# A nanobody against a DUF2316 family protein

The surface this nanobody covers is mostly helical, with a few loop residues among the helices, and it mixes greasy side chains with polar ones. It belongs to a DUF2316 family protein from Gleimia hominis, and the sequence shown may be just one domain.

Target: MSINAKQCDATAHELQNLCNKLTVSPAWIATKLGYANEQYLHEVLAIAPSVNPAEVWRVRDFLCAVAAKEGVRVPAFSVLKSSMRSTAKMWFGNWEVPAVD

Starting nanobody: EVQLVESGGGLVQPGGSLRLSCAASGRTSGTFGMAWFRQAPGQEREFVAGIAFIFDYKLYADSVRGRFTNSRDNSKNTLYLQMNSLRAEDTAVYYCAAVLSDSEYTEPTEEAFKYWGQGTLVTVSS

Here is the predicted structure of the unmutated complex.
């Protein structure tokens, strides 16, 4: 298994586990992120080959914001570490996290 | 400290191929990714191809997309650039560069990359 596949697997598990702990539905999350449907959200959470890592970061940061509002503990992400965010925005392109409200 | 050493440059005919290598050594743990830049005479250095260590995500300049393939070996100590269908305008000194994970720059220009190799010359001429 390549290094890319290992990182994708770890990140996908971490994101899905966080998503599963939240009380908001995947449909609500997809709507807040501006996605046309839940299927695209699932592709981003699974880090499908066509997905830009910027979108993975955007979902990560949004889920963390929702978790903070719900009082849910956020995991220590093994790949997408907060210290890398500014460089990730430079490399993958900037992203905007919608308000949780 | 990261040290970068390029190799594989040379003279090749239009339509030909070359494979560049960049050996990385030293403390690589704080590095976000590596890239190839090139500089033709009288021009600024321009981005050619990059690979982020997050997901091994690859980027290519439009001018080389479909002709060049960026990769790294499983040890992550060597970055490769496979250059196919070479053209005269690909003639340049090719540089390997690395960016730190905590870069403050907002654009992937040469200023954002902290570590650089000495370059390897590629000449595409009939």
């Amino acid at each position: 298994m390549s290094i890319n596949a290992k990182q994708c697997d770890a990140t996908a598990h971490e994101l899905q586990n966080l998503c599963n702990k939240l009380t908001v539905s995947p449909a609500w999350i997809a709507t807040k992120l501006g996605y046309a449907n839940e299927q695209y959200l699932h592709e981003v959470l699974a880090i499908a080959p066509s997905v830009n890592p910027a979108e993975v970061w955007r979902v990560r940061d949004f889920l963390c914001a929702v978790a903070a509002k719900e009082g849910v503990r956020v995991p220590a992400f093994s790949v997408l570490k907060s210290s890398m965010r500014s460089t990730a925005k430079m490399w993958f392109g900037n992203w905007e996290v919608p308000a949780v409200d | 400290e990261v040290q970068l050493v390029e190799s594989g440059g040379g003279l090749v005919q239009p339509g030909g191929s070359l494979r560049l290598s960049c050996a990385a050594s030293g403390r690589t743990s704080g590095t976000f990714g590596m890239a190839w830049f090139r500089q033709a005479p009288g021009q600024e250095r321009e981005f050619v191809a990059g690979i982020a260590f997050i997901f091994d995500y690859k980027l290519y300049a439009d001018s080389v997309r479909g002709r060049f393939t960026n990769s790294r070996d499983n040890s992550k100590n060597t970055l490769y650039l496979q250059m196919n269908s070479l053209r005269a305008e690909d003639t340049a000194v090719y540089y390997c560069a690395a960016v730190l994970s905590d870069s403050e720059y907002t654009e992937p220009t040469e200023e954002a990359f902290k570590y650089w190799g000495q370059g390897t010359l590629v000449t595409v001429s009939s």

Numbering runs sequentially along each chain and follows no antibody scheme. All structures and binding outcomes here are computed by a prediction model, and none is measured.

At the start, the binder's Phe55, in CDR2, lies among the target's Gln7, Cys8, Thr11, Ile47, Pro53, Val79 and Leu80. All three CDR loops meet the target stretch from Met84 to Phe92. Each variant is compared with the working design, the best so far, which is initially this starting nanobody.

## The loops around the target's Trp91

What happens with A52M/S101G, pairing a CDR2 mutation with one in CDR3?

Prediction: The variant binds far worse. The binder's Ala52 rests against the target's Trp91 and Phe92, and its Ser101 makes a backbone hydrogen bond to the target's Thr87. Afterward, the model cannot place the binder reliably. Methionine adds bulk and glycine loosens a loop, but neither can be blamed individually.

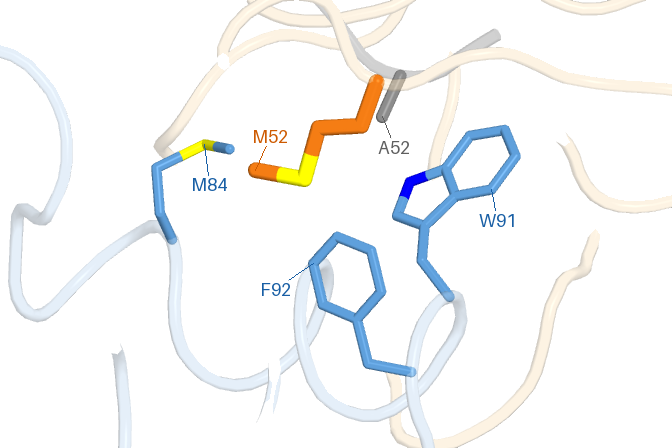
A52M beside the target's Met84, Trp91 and Phe92, with the old side chain gray, the new one orange and target residues blue. The close-ups each come from a single predicted structure, whose polar contacts are dashed; a bond that most other predictions lack is treated as absent in the text.

How does G33I, in CDR1, fare?

Prediction: Affinity falls steeply. The binder's Gly33 only grazes the target's Trp91, and isoleucine leaves no dependable binding pose. A branched side chain may lack room here, or the loop may need glycine's backbone freedom.

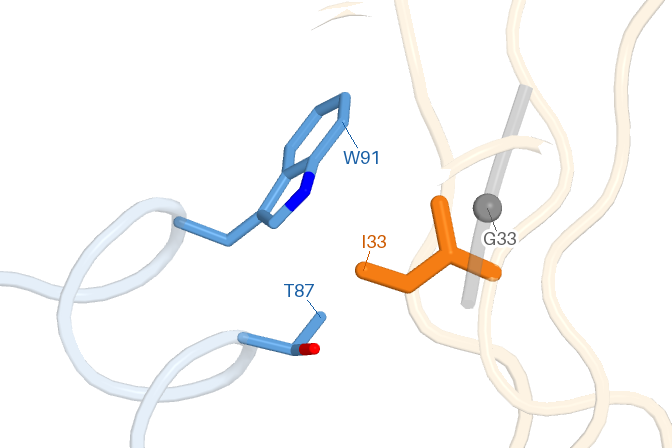
G33I with the target's Thr87 and Trp91.

What about tyrosines in CDR2 and CDR3, through L59Y/D102Y?

Prediction: Binding weakens greatly. Originally the binder's Leu59 presses on the target's Trp91, while its Asp102 brushes the target's Ser83 and Thr87. With both rings added, the docking becomes uncertain, so contacts cannot tell us which mutation is responsible.

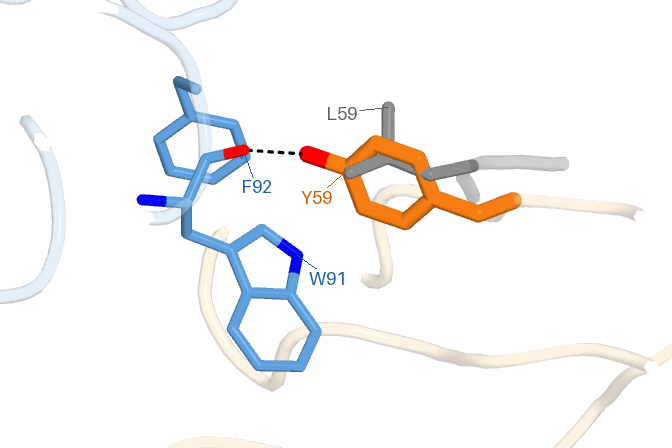
L59Y near the target's Trp91 and Phe92.

## Along both sides of the interface

What does P108L do in CDR3?

Prediction: It strengthens binding, and the variant becomes the working design. The binder's Pro108 contacts the target's Met90, whereas leucine reaches both Met90 and Trp91. The longer hydrocarbon side chain probably covers this greasy pair more fully, outweighing a lost contact between the binder's Ile54 and the target's Met84.

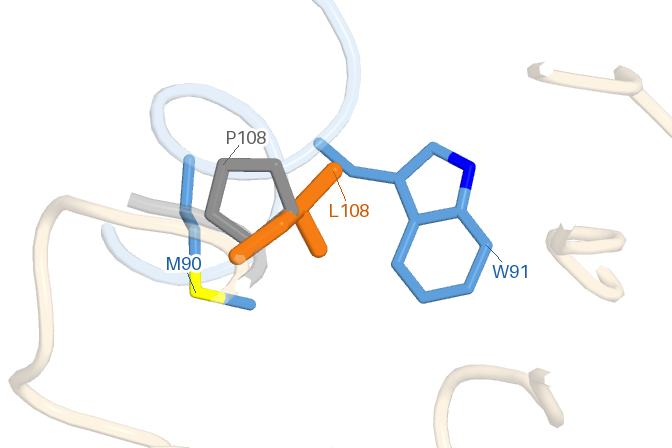
P108L against the target's Met90 and Trp91.

Does D56E, lengthening an acidic side chain in CDR2, matter?

Prediction: Affinity stays about level. The binder's Asp56 skims the target's Asn4 and Gln7, and glutamate settles against Asn4. The charge is unchanged and the extra reach brings no evident benefit, so aspartate stays.

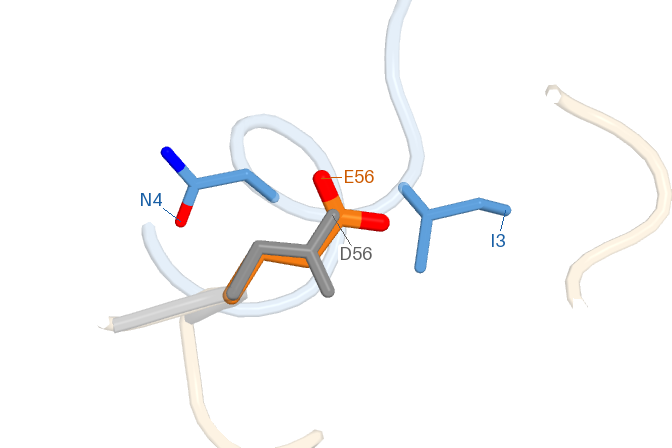
D56E beside the target's Ile3 and Asn4.

Where does A35Y/Y105H, in CDR1 and CDR3, take us?

Prediction: The variant binds much worse. The binder's Ala35 hardly reaches the target's Trp91, while Tyr35 leans on it and forms a hydrogen bond. At binder position 105, tyrosine grazes the target's Ser86 and Met90, and histidine only Met90. Meanwhile the binder's Phe32 loses the target's Thr87, Ala88 and Phe92. A new hydrogen bond may be poor compensation for disturbed packing, though the mutations are not separated.

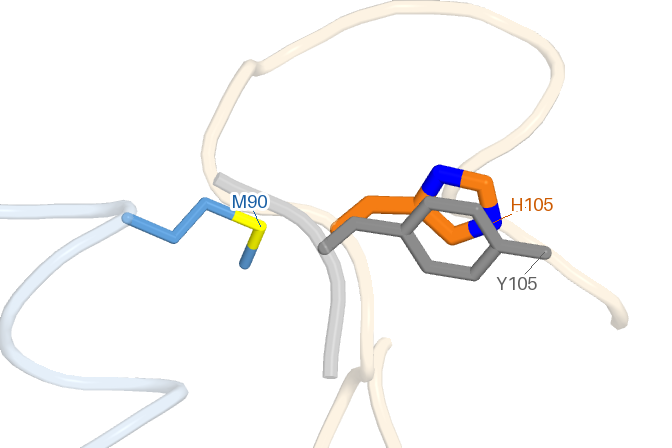
Y105H near the target's Met90.

Suppose I54V shortens a CDR2 side chain: what follows?

Prediction: Binding is essentially unchanged. The binder's Ile54 touches the target's Val79, Leu80 and Phe92, and valine gives up Leu80. Valine shares isoleucine's branch next to the backbone, which may preserve enough of the fit. The working design keeps isoleucine.

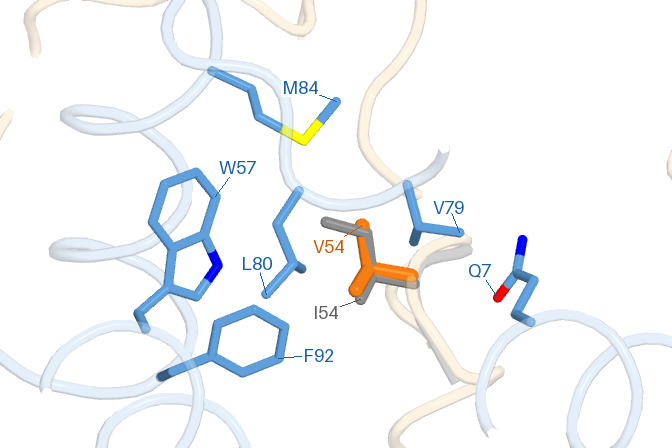
I54V among the target's Gln7, Trp57, Val79, Leu80, Met84 and Phe92.

What does V99P bring to CDR3?

Prediction: Affinity rises, and Pro99 joins Leu108 in the working design. The binder's Val99 lies against the target's Thr87 and Trp91, while proline meets Met90. The binder's Ile54 gains the target's Met84 and Ala88, and its Phe55 gains a backbone hydrogen bond to the target's Asn4, although its Phe32 leaves the target's Ala88, Trp91 and Phe92. Proline's restricted backbone may shape CDR3 so that CDR2 seats better.

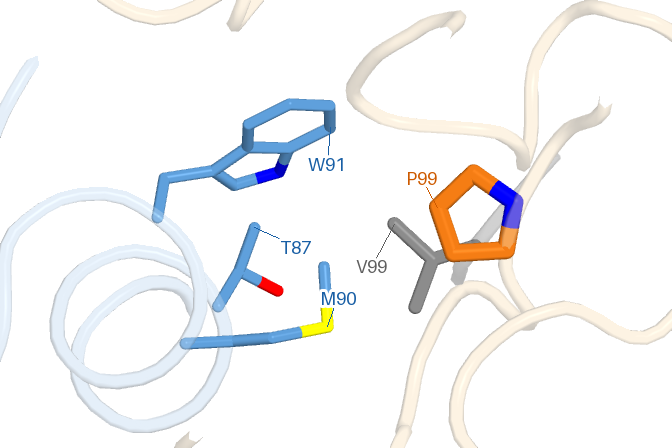
V99P with the target's Thr87, Met90 and Trp91.

## CDR1 and CDR2

How does F32Y/Y57L, altering an aromatic residue in each loop, turn out?

Prediction: It weakens binding sharply. The binder's Phe32 contacts the target's Met84 and Thr87, and tyrosine adds Ala88 and Phe92. The binder's Tyr57 spans the target's Pro53 and Phe92, but leucine holds only Phe92. The pose moves, taking the binder's Ile54 off the target's Met84, Ala88 and Phe92. Either mutation could contribute.

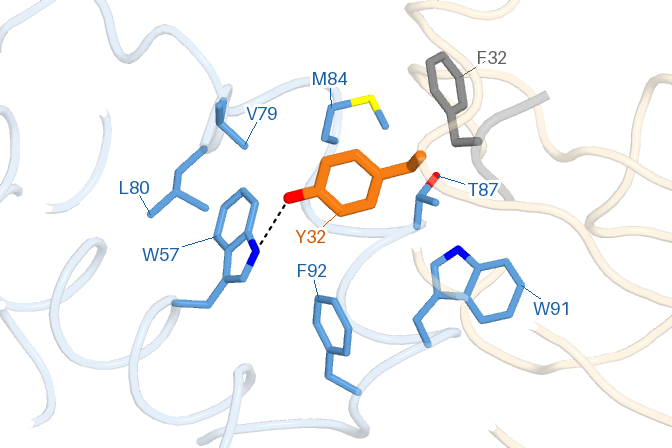
F32Y amid the target's Trp57, Val79, Leu80, Met84, Thr87, Trp91 and Phe92.

What if A52E puts a charge into CDR2?

Prediction: Affinity hardly moves, and alanine is retained. Both side chains contact the target's Trp91 and Phe92. The binder repositions, its Ile54 trading the target's Met84, Ala88 and Phe92 for Gln7 and Val79. Glutamate's flexible stem may lie along the rings with its charge turned away, so size alone need not be an obstacle.

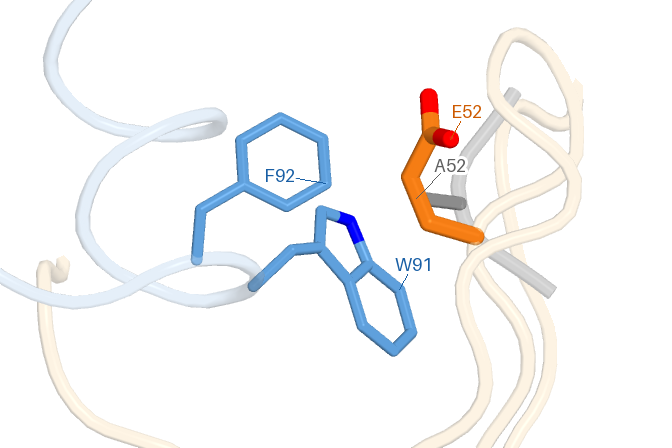
A52E against the target's Trp91 and Phe92.

And I51Y, one position earlier in the binder?

Prediction: The variant binds worse. Isoleucine and tyrosine alike make only glancing contact with the target's Trp91. The binder's Phe32 gains the target's Trp91 and Phe92, while its Ile54 loses the target's Met84, Ala88 and Phe92. The bulky ring probably acts indirectly, by changing how CDR2 sits.

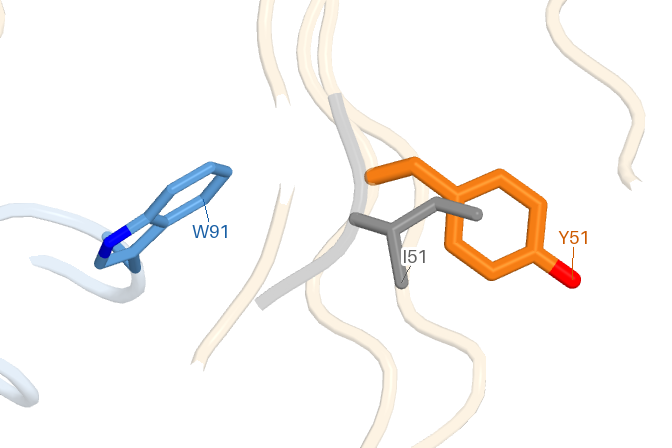
I51Y near the target's Trp91.

What comes of M34L/I51F, across CDR1 and CDR2?

Prediction: Affinity drops. Both positions remain at the fringe of the target's Trp91. The binder's Phe32 picks up packing, but its Phe55 loses the backbone hydrogen bond to the target's Gln7, and its Ile54 leaves the target's Ala88. This fits a poor tolerance for rings at binder position 51, although M34L may contribute.

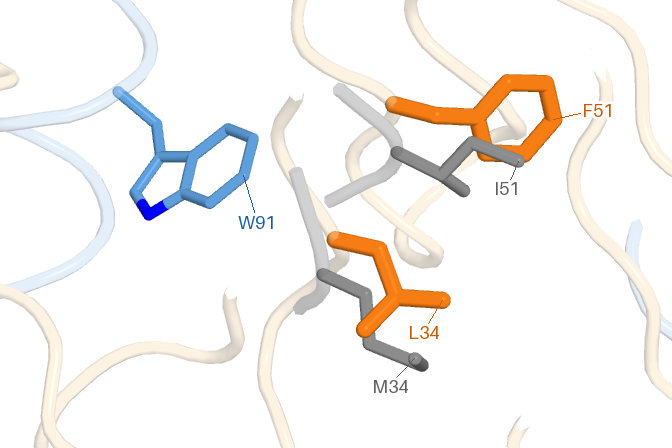
M34L/I51F with the target's Trp91.

How does a more polar CDR1 ring, from F32H, compare?

Prediction: Binding is about the same, so phenylalanine stays. The binder's Phe32 rests on the target's Met84 and Thr87. Histidine contacts Thr87, Met90 and Trp91, hydrogen bonding to the tryptophan. These gains may be offset as the binder's Ile54 and Asp56 lose the target's Met84 and Ile3, respectively.

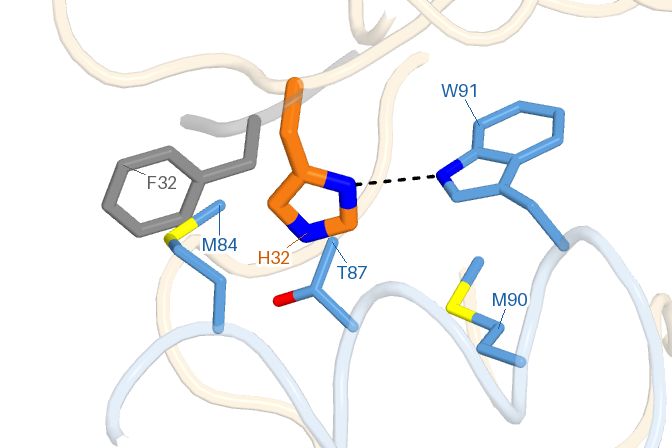
F32H beside the target's Met84, Thr87, Met90 and Trp91.

What is the effect of I54L, which moves a branch point in CDR2?

Prediction: Binding weakens drastically. The binder's Ile54 fits against the target's Met84, Ala88 and Phe92, whereas leucine meets Val79 and Phe92. Next door, the binder's Phe55 loses its packing on the target's Gln7 and Thr11 and its hydrogen bond to Gln7. Since valine is tolerated in an earlier working design, branching close to the backbone may be what keeps this loop in shape.

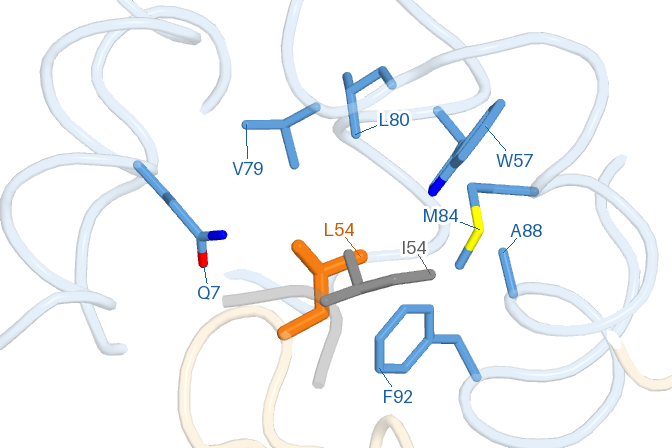
I54L among the target's Gln7, Trp57, Val79, Leu80, Met84, Ala88 and Phe92.

## CDR3 and its surroundings

What does L108E do to the working design?

Prediction: Affinity falls a long way. The binder's Leu108 covers the target's Met90 and Trp91, and with glutamate no trustworthy pose emerges. Burying a carboxylate against nonpolar side chains is costly, which would explain why both proline and leucine suit this spot better.

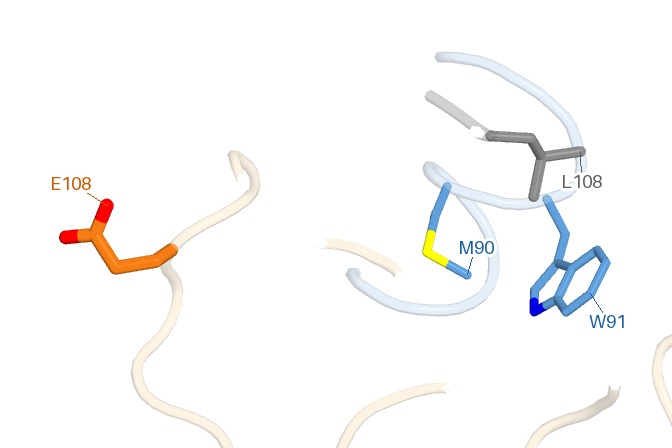
L108E, overlaid on the earlier design's pose, with the target's Met90 and Trp91.

How about F113L, near the end of CDR3?

Prediction: The variant binds far worse. The binder's Phe113 sits against the target's Trp91, and with leucine the complex is no longer modelled with confidence. Being hydrophobic is apparently insufficient here, as the ring's size or flat face may support both the contact and the loop.

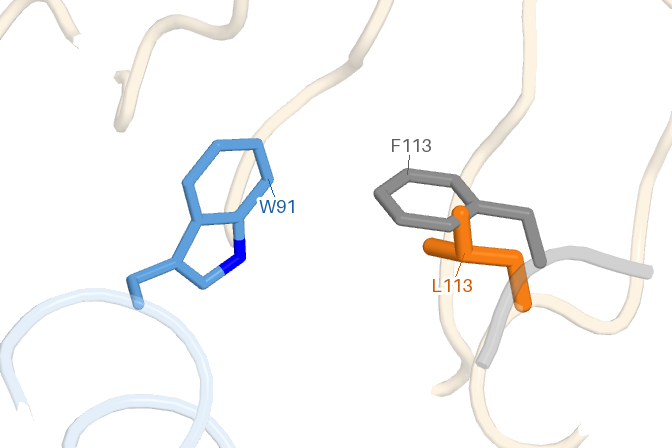
F113L beside the target's Trp91.

What happens when T31V/S101A removes hydroxyl groups from CDR1 and CDR3?

Prediction: The pair strengthens binding, and both mutations enter the working design. Neither threonine nor valine at binder position 31 holds a lasting target contact. The binder's Ser101 by now only brushes the target's Thr87, while Ala101 restores the backbone hydrogen bond. That bond needs no serine hydroxyl and may reflect a better seated loop, but the credit belongs to the pair.

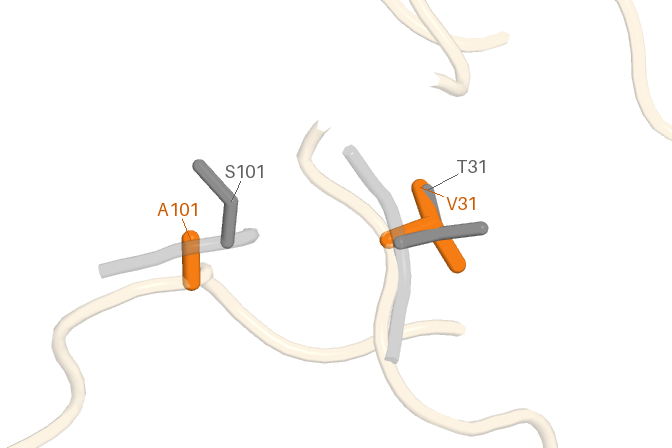
S101A and T31V, with no target residue near enough to be drawn.

## CDR2 beside the target's helices

What should we expect from A52T?

Prediction: It weakens binding severely. Like alanine, threonine contacts the target's Trp91 and Phe92. The binder's Phe32 gains the target's Thr87, Trp91 and Phe92, while its Ile54 loses the target's Met84, Ala88 and Phe92. Those Ile54 losses also accompany the tolerated A52E, so contacts alone do not explain the result. Threonine's early branch may crowd a spot that unbranched glutamate can negotiate.

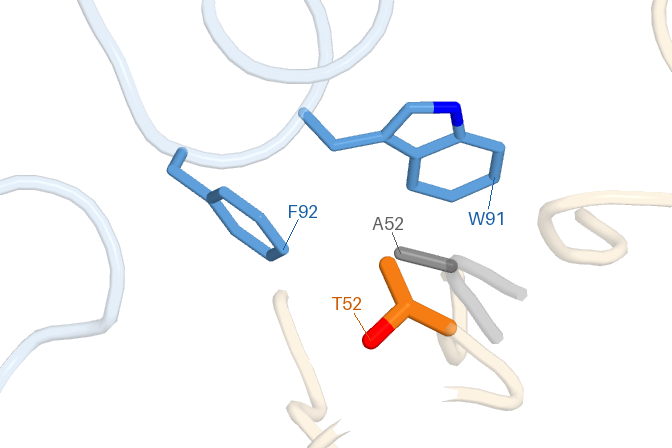
A52T against the target's Trp91 and Phe92.

What if D56G removes a CDR2 side chain altogether?

Prediction: The variant binds worse. The binder's Asp56 lies against the target's Ile3, whereas glycine merely skims Asn4 and Gln7. The binder's Phe55 also loses its backbone hydrogen bond to the target's Asn4. With glutamate tolerated earlier, a side chain here seems useful for contact or for steadying the turn.

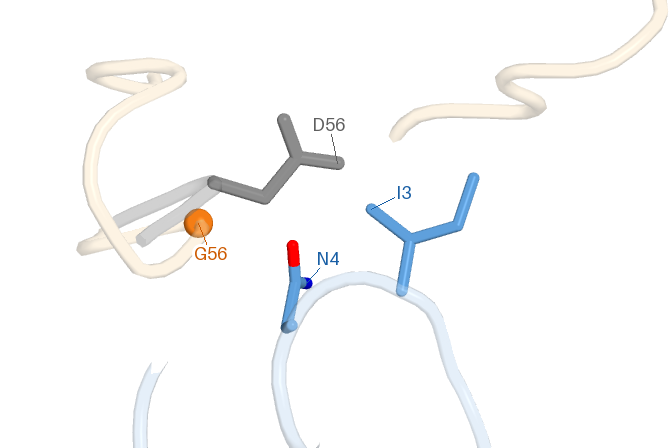
D56G near the target's Ile3 and Asn4.

## The whole interface

The best design carries T31V/V99P/S101A/P108L. It is predicted to bind far better than the starting nanobody, with a confidently modelled interface.

Final nanobody: EVQLVESGGGLVQPGGSLRLSCAASGRTSGVFGMAWFRQAPGQEREFVAGIAFIFDYKLYADSVRGRFTNSRDNSKNTLYLQMNSLRAEDTAVYYCAAPLADSEYTELTEEAFKYWGQGTLVTVSS

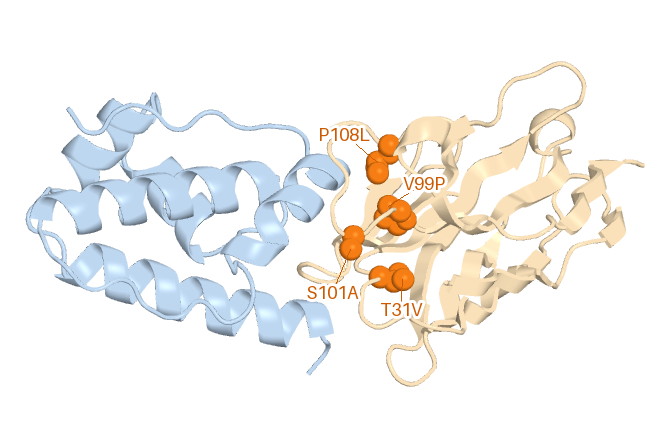
The final complex, with the target pale blue, the binder pale orange and side chains that differ from the start as orange spheres.

What does this target want from a binder? The predictions favor nonpolar cover for its Met90 and Trp91. The binder supplies this with Leu108, Pro99 and an aromatic Phe113, alongside Leu59 and Ala112. Its Ala101, favored together with Val31, makes a backbone hydrogen bond to the target's Thr87.

In CDR2, the predictions favor isoleucine or valine at position 54, beside the target's Phe92, and alanine or glutamate at 52, with an acidic side chain retained at 56. The binder's Phe55 fills the patch around the target's Cys8, Ile47 and Leu80, and its backbone hydrogen bonds to the target's Asn4 and Gln7. It is never mutated, so its importance is inferred from contacts alone.

The predictions disfavor isoleucine at binder position 33, rings at 51, threonine at 52, leucine at 54 or 113, glycine at 56 and glutamate at 108. Overall, they favor close packing on the target's Met90 and Trp91 that leaves the binder's CDR2 loop well seated.